Researcher: The target is a peptidase S24/S26A/S26B/S26C domain-containing protein from Levilinea saccharolytica.

Target sequence: MLKILKVSGFSLEPDFQDGDYVLIARWPGWGPRVGQVVALHQPAYGTLLKRVWSLDPAAGTVEVRGQHPHSVDSRTFGPVPIGSLMGRVIWKISKPAAHPPLKGKGKD

Starting 66-residue minibinder: SLPEALYNLAREIERRNKENGIPPVGKDNPDPDAYELPIPPHLMVKLKAIVRAMLAAGMKPQGANQ

Backbone model:
Amino acid sequence: MLKILKVSGFSLEPDFQDGDYVLIARWPGWGPRVGQVVALHQPAYGTLLKRVWSLDPAAGTVEVRGQHPHSVDSRTFGPVPIGSLMGRVIWKISKPAAHPPLKGKGKD
Amino acid sequence: SLPEALYNLAREIERRNKENGIPPVGKDNPDPDAYELPIPPHLMVKLKAIVRAMLAAGMKPQGANQ
């Protein structure tokens, strides 16, 4: 499973900027790990992009947190079921820099 | 480049969805972090090809950057 999400607003800075995209992946046997960025559906707030802060395998839940001081995350709504995770962010997809240095041919 | 190709594909998906009247998923929620762009099947084929090429080139998924 692959999905593309578009980052909305400025609440995820500095990790993600408005207008960035993220590539989400989920595969058989996948599970969240501390430090991964995941996409999740939260009934009150919609689609969220947060970092896995901690796991509770016995409860089948994870705690997620954002970097922003006003992040709405598990400190607000508590742990979330693992089943609410859409998948892992595997790449940030950002606009190329406006004034990059010239690169030699054959690089990247 | 592969990162640039991936970005251009994401832009094409968004543009085509707007042209075809396909709304993003989850944009109506108050203050979401993101919203989903539905991916047409023929562009999903291209996305999978780009992802395979990035993995074959040794590009690591996010969260493995320790």
């Amino acid at each position: 499973m692959l999905k593309i999400l578009k980052v909305s607003g400025f609440s995820l800075e500095p990790d993600f900027q408005d207008g960035d995209y993220v590539l989400i992946a989920r595969w058989p046997g996948w599970g969240p790990r501390v430090g991964q960025v995941v996409a999740l559906h939260q009934p009150a707030y919609g689609t969220l992009l947060k970092r896995v802060w901690s796991l509770d395998p016995a409860a089948g839940t994870v705690e997620v947190r954002g970097q922003h001081p006003h992040s709405v995350d598990s400190r607000t709504f508590g742990p979330v079921p693992i089943g609410s995770l859409m998948g892992r962010v595997i790449w940030k997809i950002s606009k190329p820099a406006a004034h990059p240095p010239l690169k030699g041919k054959g690089k990247d | 480049s592969l990162p640039e190709a991936l970005y251009n594909l994401a832009r094409e998906i968004e543009r085509r969805n707007k042209e075809n009247g396909i709304p993003p998923v989850g944009k109506d929620n108050p203050d979401p972090d993101a919203y989903e762009l539905p991916i047409p099947p023929h562009l999903m084929v291209k996305l999978k090809a780009i992802v395979r090429a990035m993995l074959a080139a040794g590009m690591k998924p996010q969260g493995a950057n320790q």

How does the binder sit?

Modeller: All structures and binding changes here are computational predictions, not measurements. The binder's short strand pairs with the target's strand at I4 and K6. Its first helix lies over target Y21 and I93, its second covers target L2 and W91, and its tail runs along target I90.

Researcher: Take M44->R/Q62->Y/A64->P. Second-helix M44 rests on target L2; in the tail, Q62 bonds to target R88 and I90 through its backbone, and A64 grazes R88. Would this variant bind better?

Modeller: Most likely, yes, so it becomes the current lead. R44 hydrogen-bonds to the target's L2 backbone, Y62 adds target F16 and V89, and P64 meets target G35 and Q36. An aromatic ring plausibly suits that hydrophobic patch, though the edits share the credit.

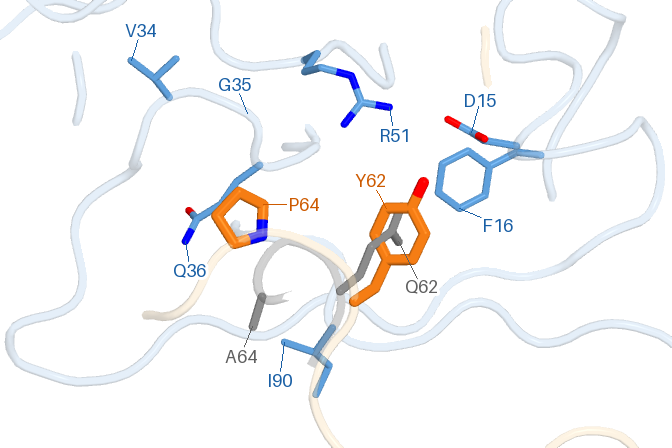
Q62->Y/A64->P near target F16, G35 and I90, with old side chains gray, new ones orange and target residues blue. Each close-up shows one of several predicted models, with close polar atoms joined by dashes; the description keeps to bonds found in a majority of the models.

Researcher: Does N8->R/D31->E/P32->A help or hurt? First-helix N8 has no stable contact, while loop residues D31 and P32 skim target Y45.

Modeller: It is predicted to help, and these edits carry forward. R8 stays uninvolved, E31 settles against target Y45, and A32 bonds to that residue's backbone. Alanine has the backbone NH that proline lacks, which may explain the gain.

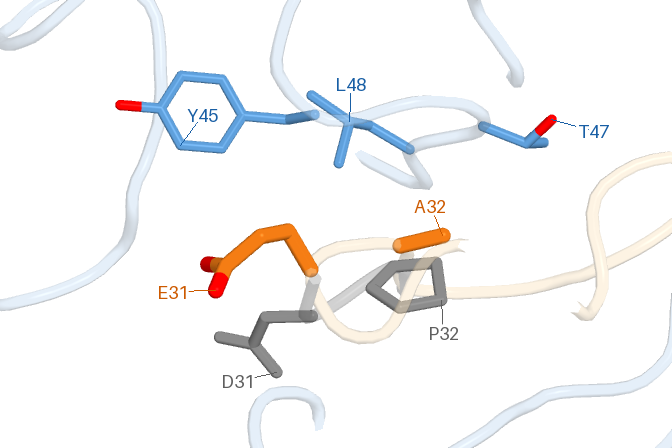
P32->A/D31->E beside target Y45, T47 and L48.

Researcher: Rate R11->F/E31->Y/D33->A/A34->L for affinity. First-helix R11 touches target Y21, and E31 target Y45. Loop residue D33 bonds to target S11, K50 and the L49 backbone; strand residue A34 meets target L5 and L49.

Modeller: Negative, most likely. L34 gains neighbours and Y31 keeps its own, but F11 hardly reaches target Y21 and A33 loses those polar bonds, probably the main cost.

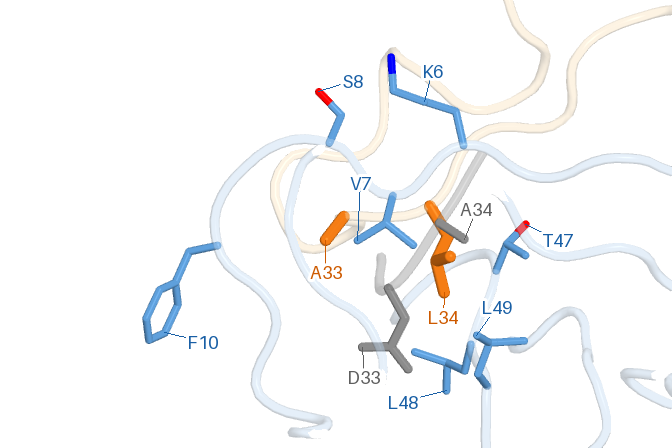
D33->A/A34->L near target V7, S8 and L49.

Researcher: Would L6->A/E36->Q/R44->S beat the current lead? First-helix L6 touches target I93, strand residue E36 pairs with target K3, and R44 bonds to target L2.

Modeller: Probably not; it would fall short. A6 keeps its contact, but neutral Q36 loses the salt bridge and short S44 disengages. Either loss could matter.

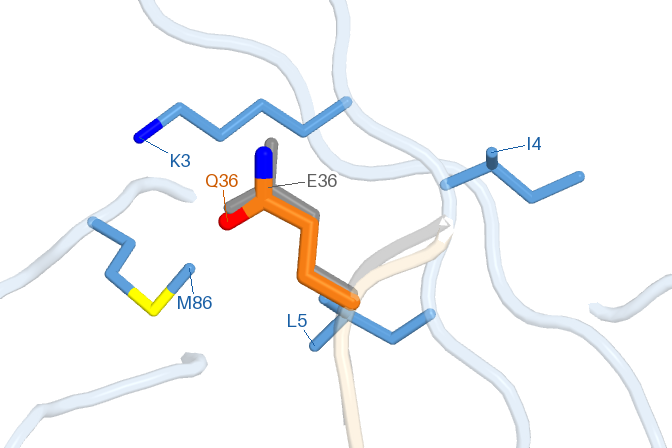
E36->Q beside target K3 and L5.

Researcher: What does A32->S/D33->S/R44->Y do? Those residues bond to target Y45, the site around target S11 and K50, and target L2, respectively.

Modeller: It is expected to hurt. Both serines bond to the target's T47 backbone and Y44 holds target L2, but the Y45, S11 and K50 bonds go. Serine seems too short for position 33.

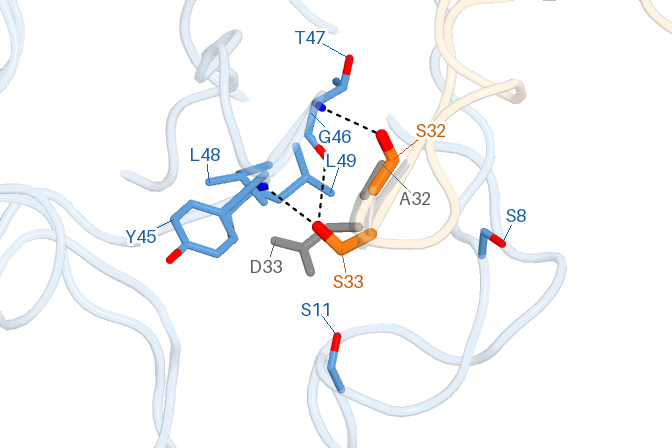
D33->S/A32->S near target S11, Y45 and T47.

Researcher: How does A34->S/Y35->V/P64->Q rate? A34 faces target L5 and L49, strand residue Y35 covers target K6 and S8, and P64 meets target G35.

Modeller: Negative, in the prediction. S34 puts a hydroxyl among leucines, V35 keeps only its backbone bond, and Q64 leaves target G35. Thinner packing is a likely cause.

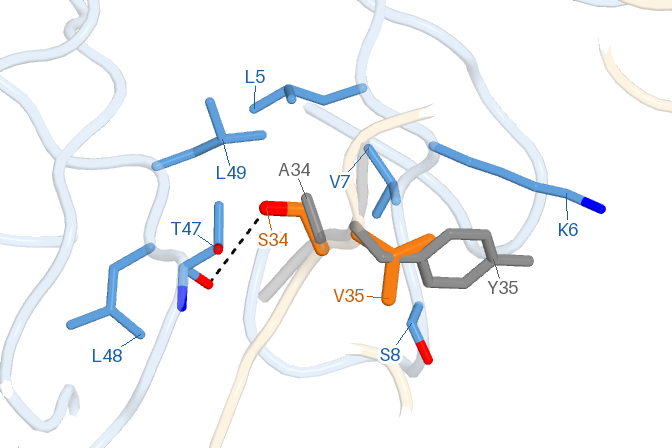
A34->S/Y35->V against target L5, K6, S8 and L49.

Researcher: Would P40->A/R44->M/N65->D bind better? Loop residue P40 has no lasting contact, R44 bonds to target L2, and tail residue N65 brushes target R88.

Modeller: Probably not; they'd be about even, so the current lead stays. A40 remains free, M44 rests on target L2, and D65 only grazes target Q36. Arginine at 44 looks dispensable.

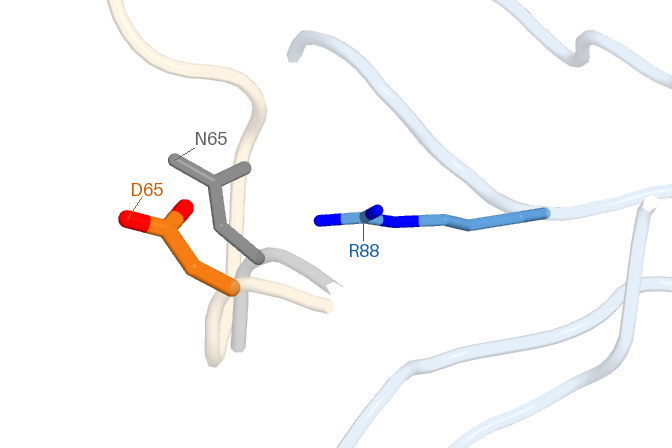
N65->D near target R88.

Researcher: Does Y35->I/Y62->F/P64->A help or hurt? Y35 covers target K6 and S8, Y62 lies on target F16, V37, V89 and I90, and P64 touches target G35.

Modeller: It should hurt, by the prediction. F62 preserves its contacts, but I35 loses target S8 and A64 loses target G35. The tyrosine's breadth at 35 or the proline's rigidity may be missed.

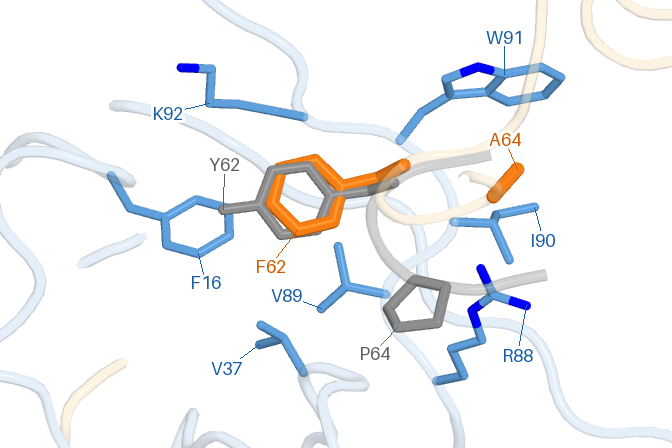
Y62->F/P64->A near target F16, V37, R88 and I90.

Researcher: Rate L37->H/I39->E/K48->L. Strand residue L37 pairs with target I4 and touches target Y21, loop residue I39 meets target K3, and second-helix K48 skims target L2.

Modeller: Most likely negative. H37 loses both interactions, E39 bonds to the target's I4 backbone instead, and L48 stays marginal. Polar replacements appear to disturb the strand pairing.

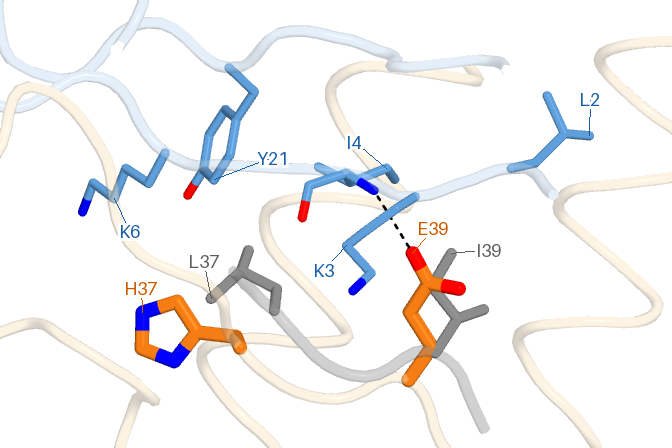
I39->E/L37->H near target K3, I4 and Y21.

Researcher: Would A34->V/L55->Y/G63->D/N65->D outdo the current lead? A34 contacts target L5 and L49, second-helix L55 touches target W91, and tail residues G63 and N65 graze target R88.

Modeller: Most likely, yes, and it becomes the current lead. V34 adds packing with target K6, V7 and T47, and D65 forms a salt bridge with target R51. Y55 and D63 make little contact, though binder L6, M59 and Y62 now reach target W91. Strand-friendly valine may fill its site better. The earlier variant with D65 was even and lacked this bridge, so context seems to matter.

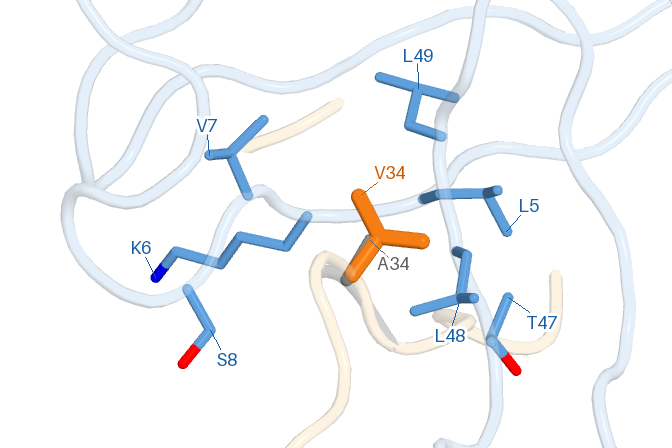
A34->V among target L5, V7, T47 and L49.

Researcher: What about E4->D/A10->P/M54->L? In the first helix, E4 touches target P96 and A10 faces target I4 and Y21; second-helix M54 rests on target W91.

Modeller: It is predicted to hurt. L54 keeps its contact and P10 adds target I93, but D4 leaves target P96, and binder Y7 loses target Y21, I93 and S94. Proline probably distorts the helix.

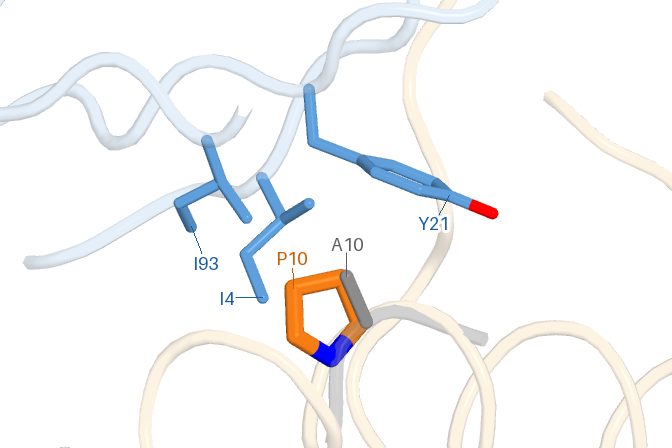
A10->P beside target I4, Y21 and I93.

Researcher: Rate E4->Y/D33->Q/L37->V. E4 touches target P96, D33 bonds to target S11, L49 and K50, and L37 meets target I4 and Y21.

Modeller: Null, most likely, so nothing carries forward. Y4 keeps target P96, and V37 retains strand pairing without target Y21. Q33 loses the salt bridge yet keeps the hydrogen bonds, suggesting these matter more than charge.

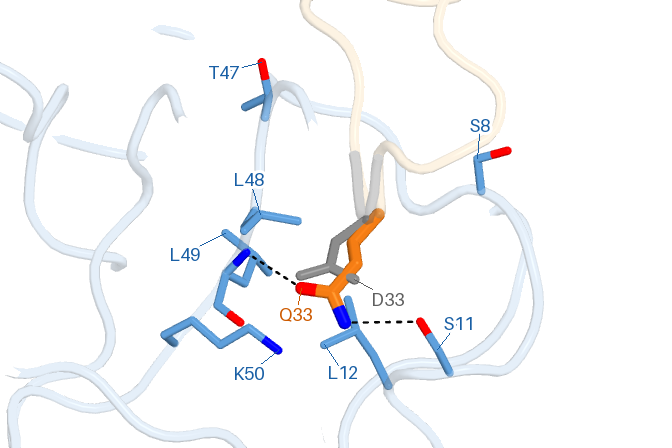
D33->Q near target S11, L49 and K50.

Researcher: Would A10->W/E36->W/K60->W/D65->E bind better? A10 faces target I4 and Y21, tail residue K60 skims target W91, and E36 and D65 pair with target K3 and R51.

Modeller: Probably not; it would fall far short. W10 spreads to target V22 and L23, and W60 reaches target I90, but both salt bridges vanish. Binder E4 and R11 also lose contact, so tryptophan may be displacing the first helix.

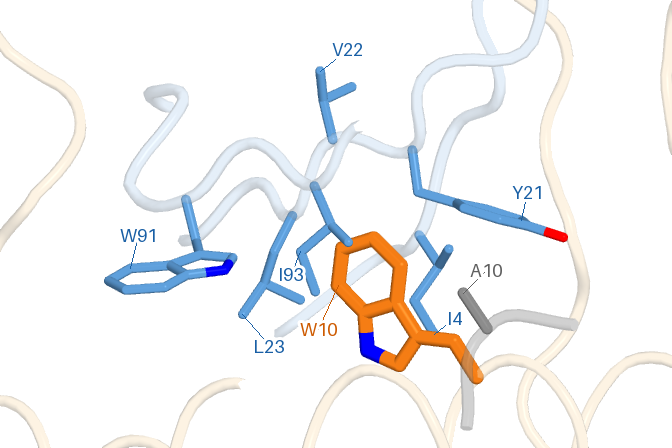
A10->W against target I4, Y21, L23 and I93.

Researcher: Does R11->E/N29->G/Y62->F help or hurt? R11 touches target Y21 near the like-charged K6, loop residue N29 brushes target Y45, and Y62 spans target F16 to K92.

Modeller: The prediction is that it hurts. E11 removes the charge repulsion, G29 stays peripheral, and F62 keeps its packing. The contacts don't explain this result.

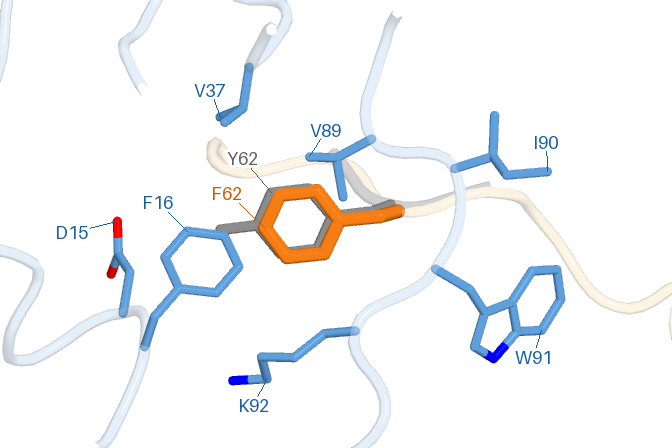
Y62->F near target F16, V37, I90 and W91.

Researcher: Rate Y7->F/A10->L/E14->I/Y62->E. On the first helix, Y7 and A10 touch target Y21, and E14 bonds to target K6 and Y21. Y62 covers the patch around target F16.

Modeller: Strongly negative, most likely. L10 adds target I93, but F7 loses target Y21, I14 cannot make the polar bonds, and E62 retains only target I90. A charge on that hydrophobic patch is probably costly.

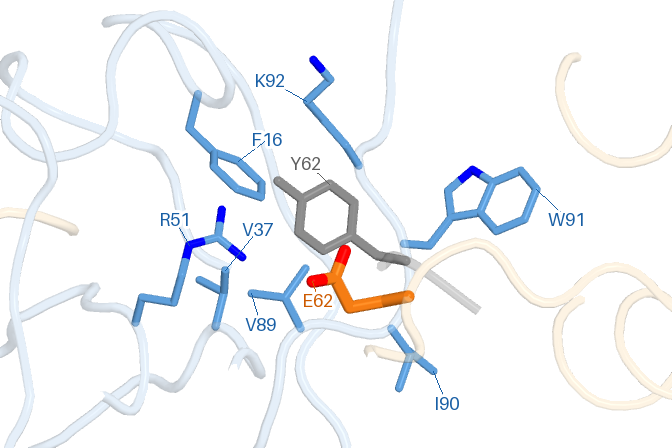
Y62->E near target F16, V89 and I90.

Researcher: Would N29->L/Y35->Q/I39->Y/P64->S beat the current lead? N29 grazes target Y45, Y35 covers target K6 and S8, I39 meets target K3, and P64 touches target V37.

Modeller: Probably not; it is predicted to be far weaker. L29 engages target Y45 and Y39 bonds to target L2, but Q35 and S64 lose their packing, and binder D65 loses its salt bridge. The tail may loosen without proline.

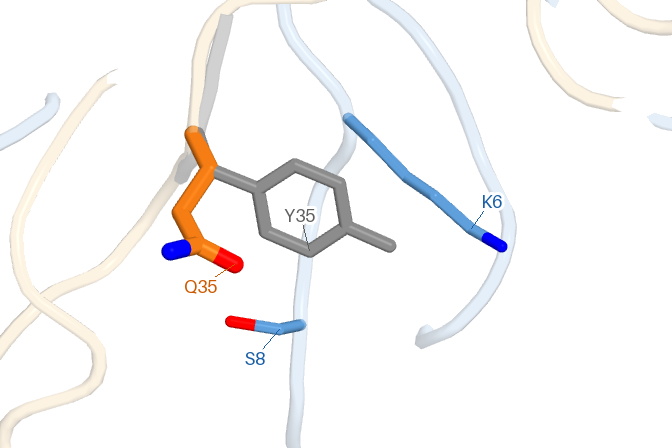
Y35->Q beside target K6 and S8.

Researcher: What does A32->P/R44->F/L47->I do? A32 and R44 bond to the target backbone at Y45 and L2, and second-helix L47 contacts target L2, I4 and L23.

Modeller: It is expected to hurt badly. F44 rests on target L2 without the bond, I47 loses that leucine, and P32 gives up its backbone bond. That fits the earlier gain when proline left position 32, though neither variant isolates it.

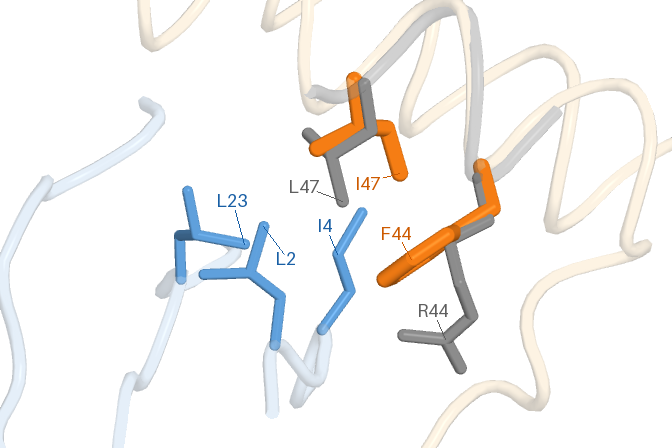
L47->I/R44->F against target L2, I4 and L23.

Researcher: Rate V34->A/Y62->Q/D65->N, all starting residues. V34 sits among target L5, V7 and L49, Y62 covers the patch around target F16, and D65 pairs with target R51.

Modeller: Negative, most likely. A34 has fewer neighbours, Q62 keeps only a backbone bond, and N65 trades the salt bridge for contact with target D15. Each loss may contribute.

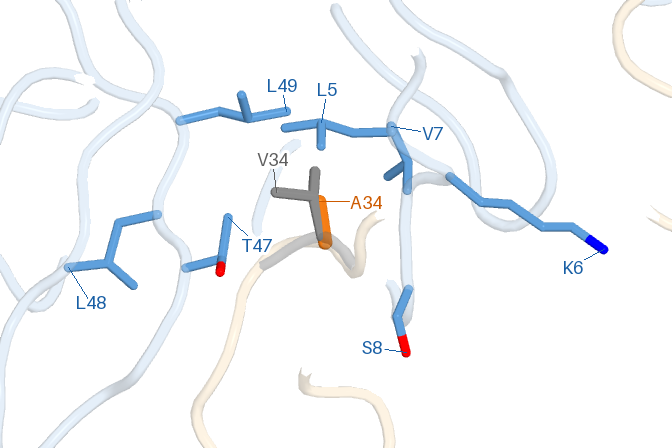
V34->A among target L5, V7 and L49.

Researcher: Would E31->V/D33->G/P61->L bind better? E31 touches target Y45, D33 bonds to target S11, L49 and K50, and tail residue P61 rests on target I90.

Modeller: Probably not; it would fall short. V31 adds target V72 and L61 adds target R88 and W91, but G33 keeps only its backbone bond to target S8. The added packing apparently cannot replace the polar anchor.

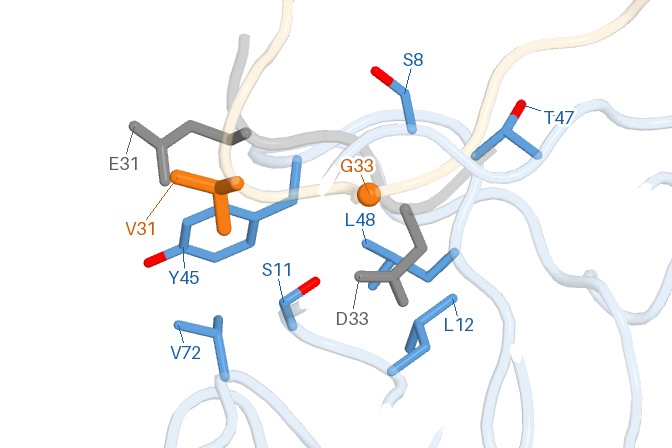
D33->G/E31->V near target S8, S11, Y45 and V72.

Researcher: Which design comes out best, and what does this target want?

Modeller: The best carries N8->R/D31->E/P32->A/A34->V/M44->R/L55->Y/Q62->Y/G63->D/A64->P/N65->D. Its modelled interface is confident, and it is predicted to bind far better than the start.

Final sequence: SLPEALYRLAREIERRNKENGIPPVGKDNPEADVYELPIPPHLRVKLKAIVRAMYAAGMKPYDPDQ

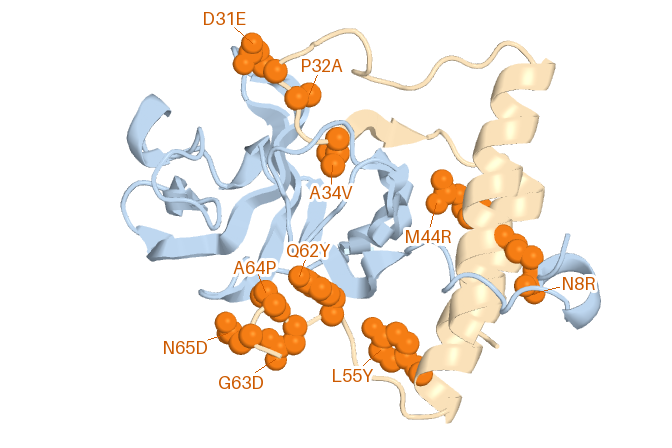
The final complex, with the target pale blue, the binder pale orange and side chains that differ from the start as orange spheres.

Modeller: Because the edits come in groups, preferences at single positions are inferences. The predictions favor a binder strand paired with target I4 and K6, with valine at 34, tyrosine at 35, an aliphatic residue at 37 and glutamate at 36 facing target K3. Just before it, they favor a backbone NH at 32 and aspartate or glutamine at 33, reaching target S11 and L49.

In the binder's helices, they favor a small residue at 10, Y7 and E14 against target Y21, and leucine at 47. The tail does best with tyrosine at 62 on the target's hydrophobic patch, proline at 64 and aspartate at 65 near target R51. They disfavor proline at 10 or 32, bulk at 10, very short side chains at 33, and small polar or charged replacements for the rings at 35 and 62.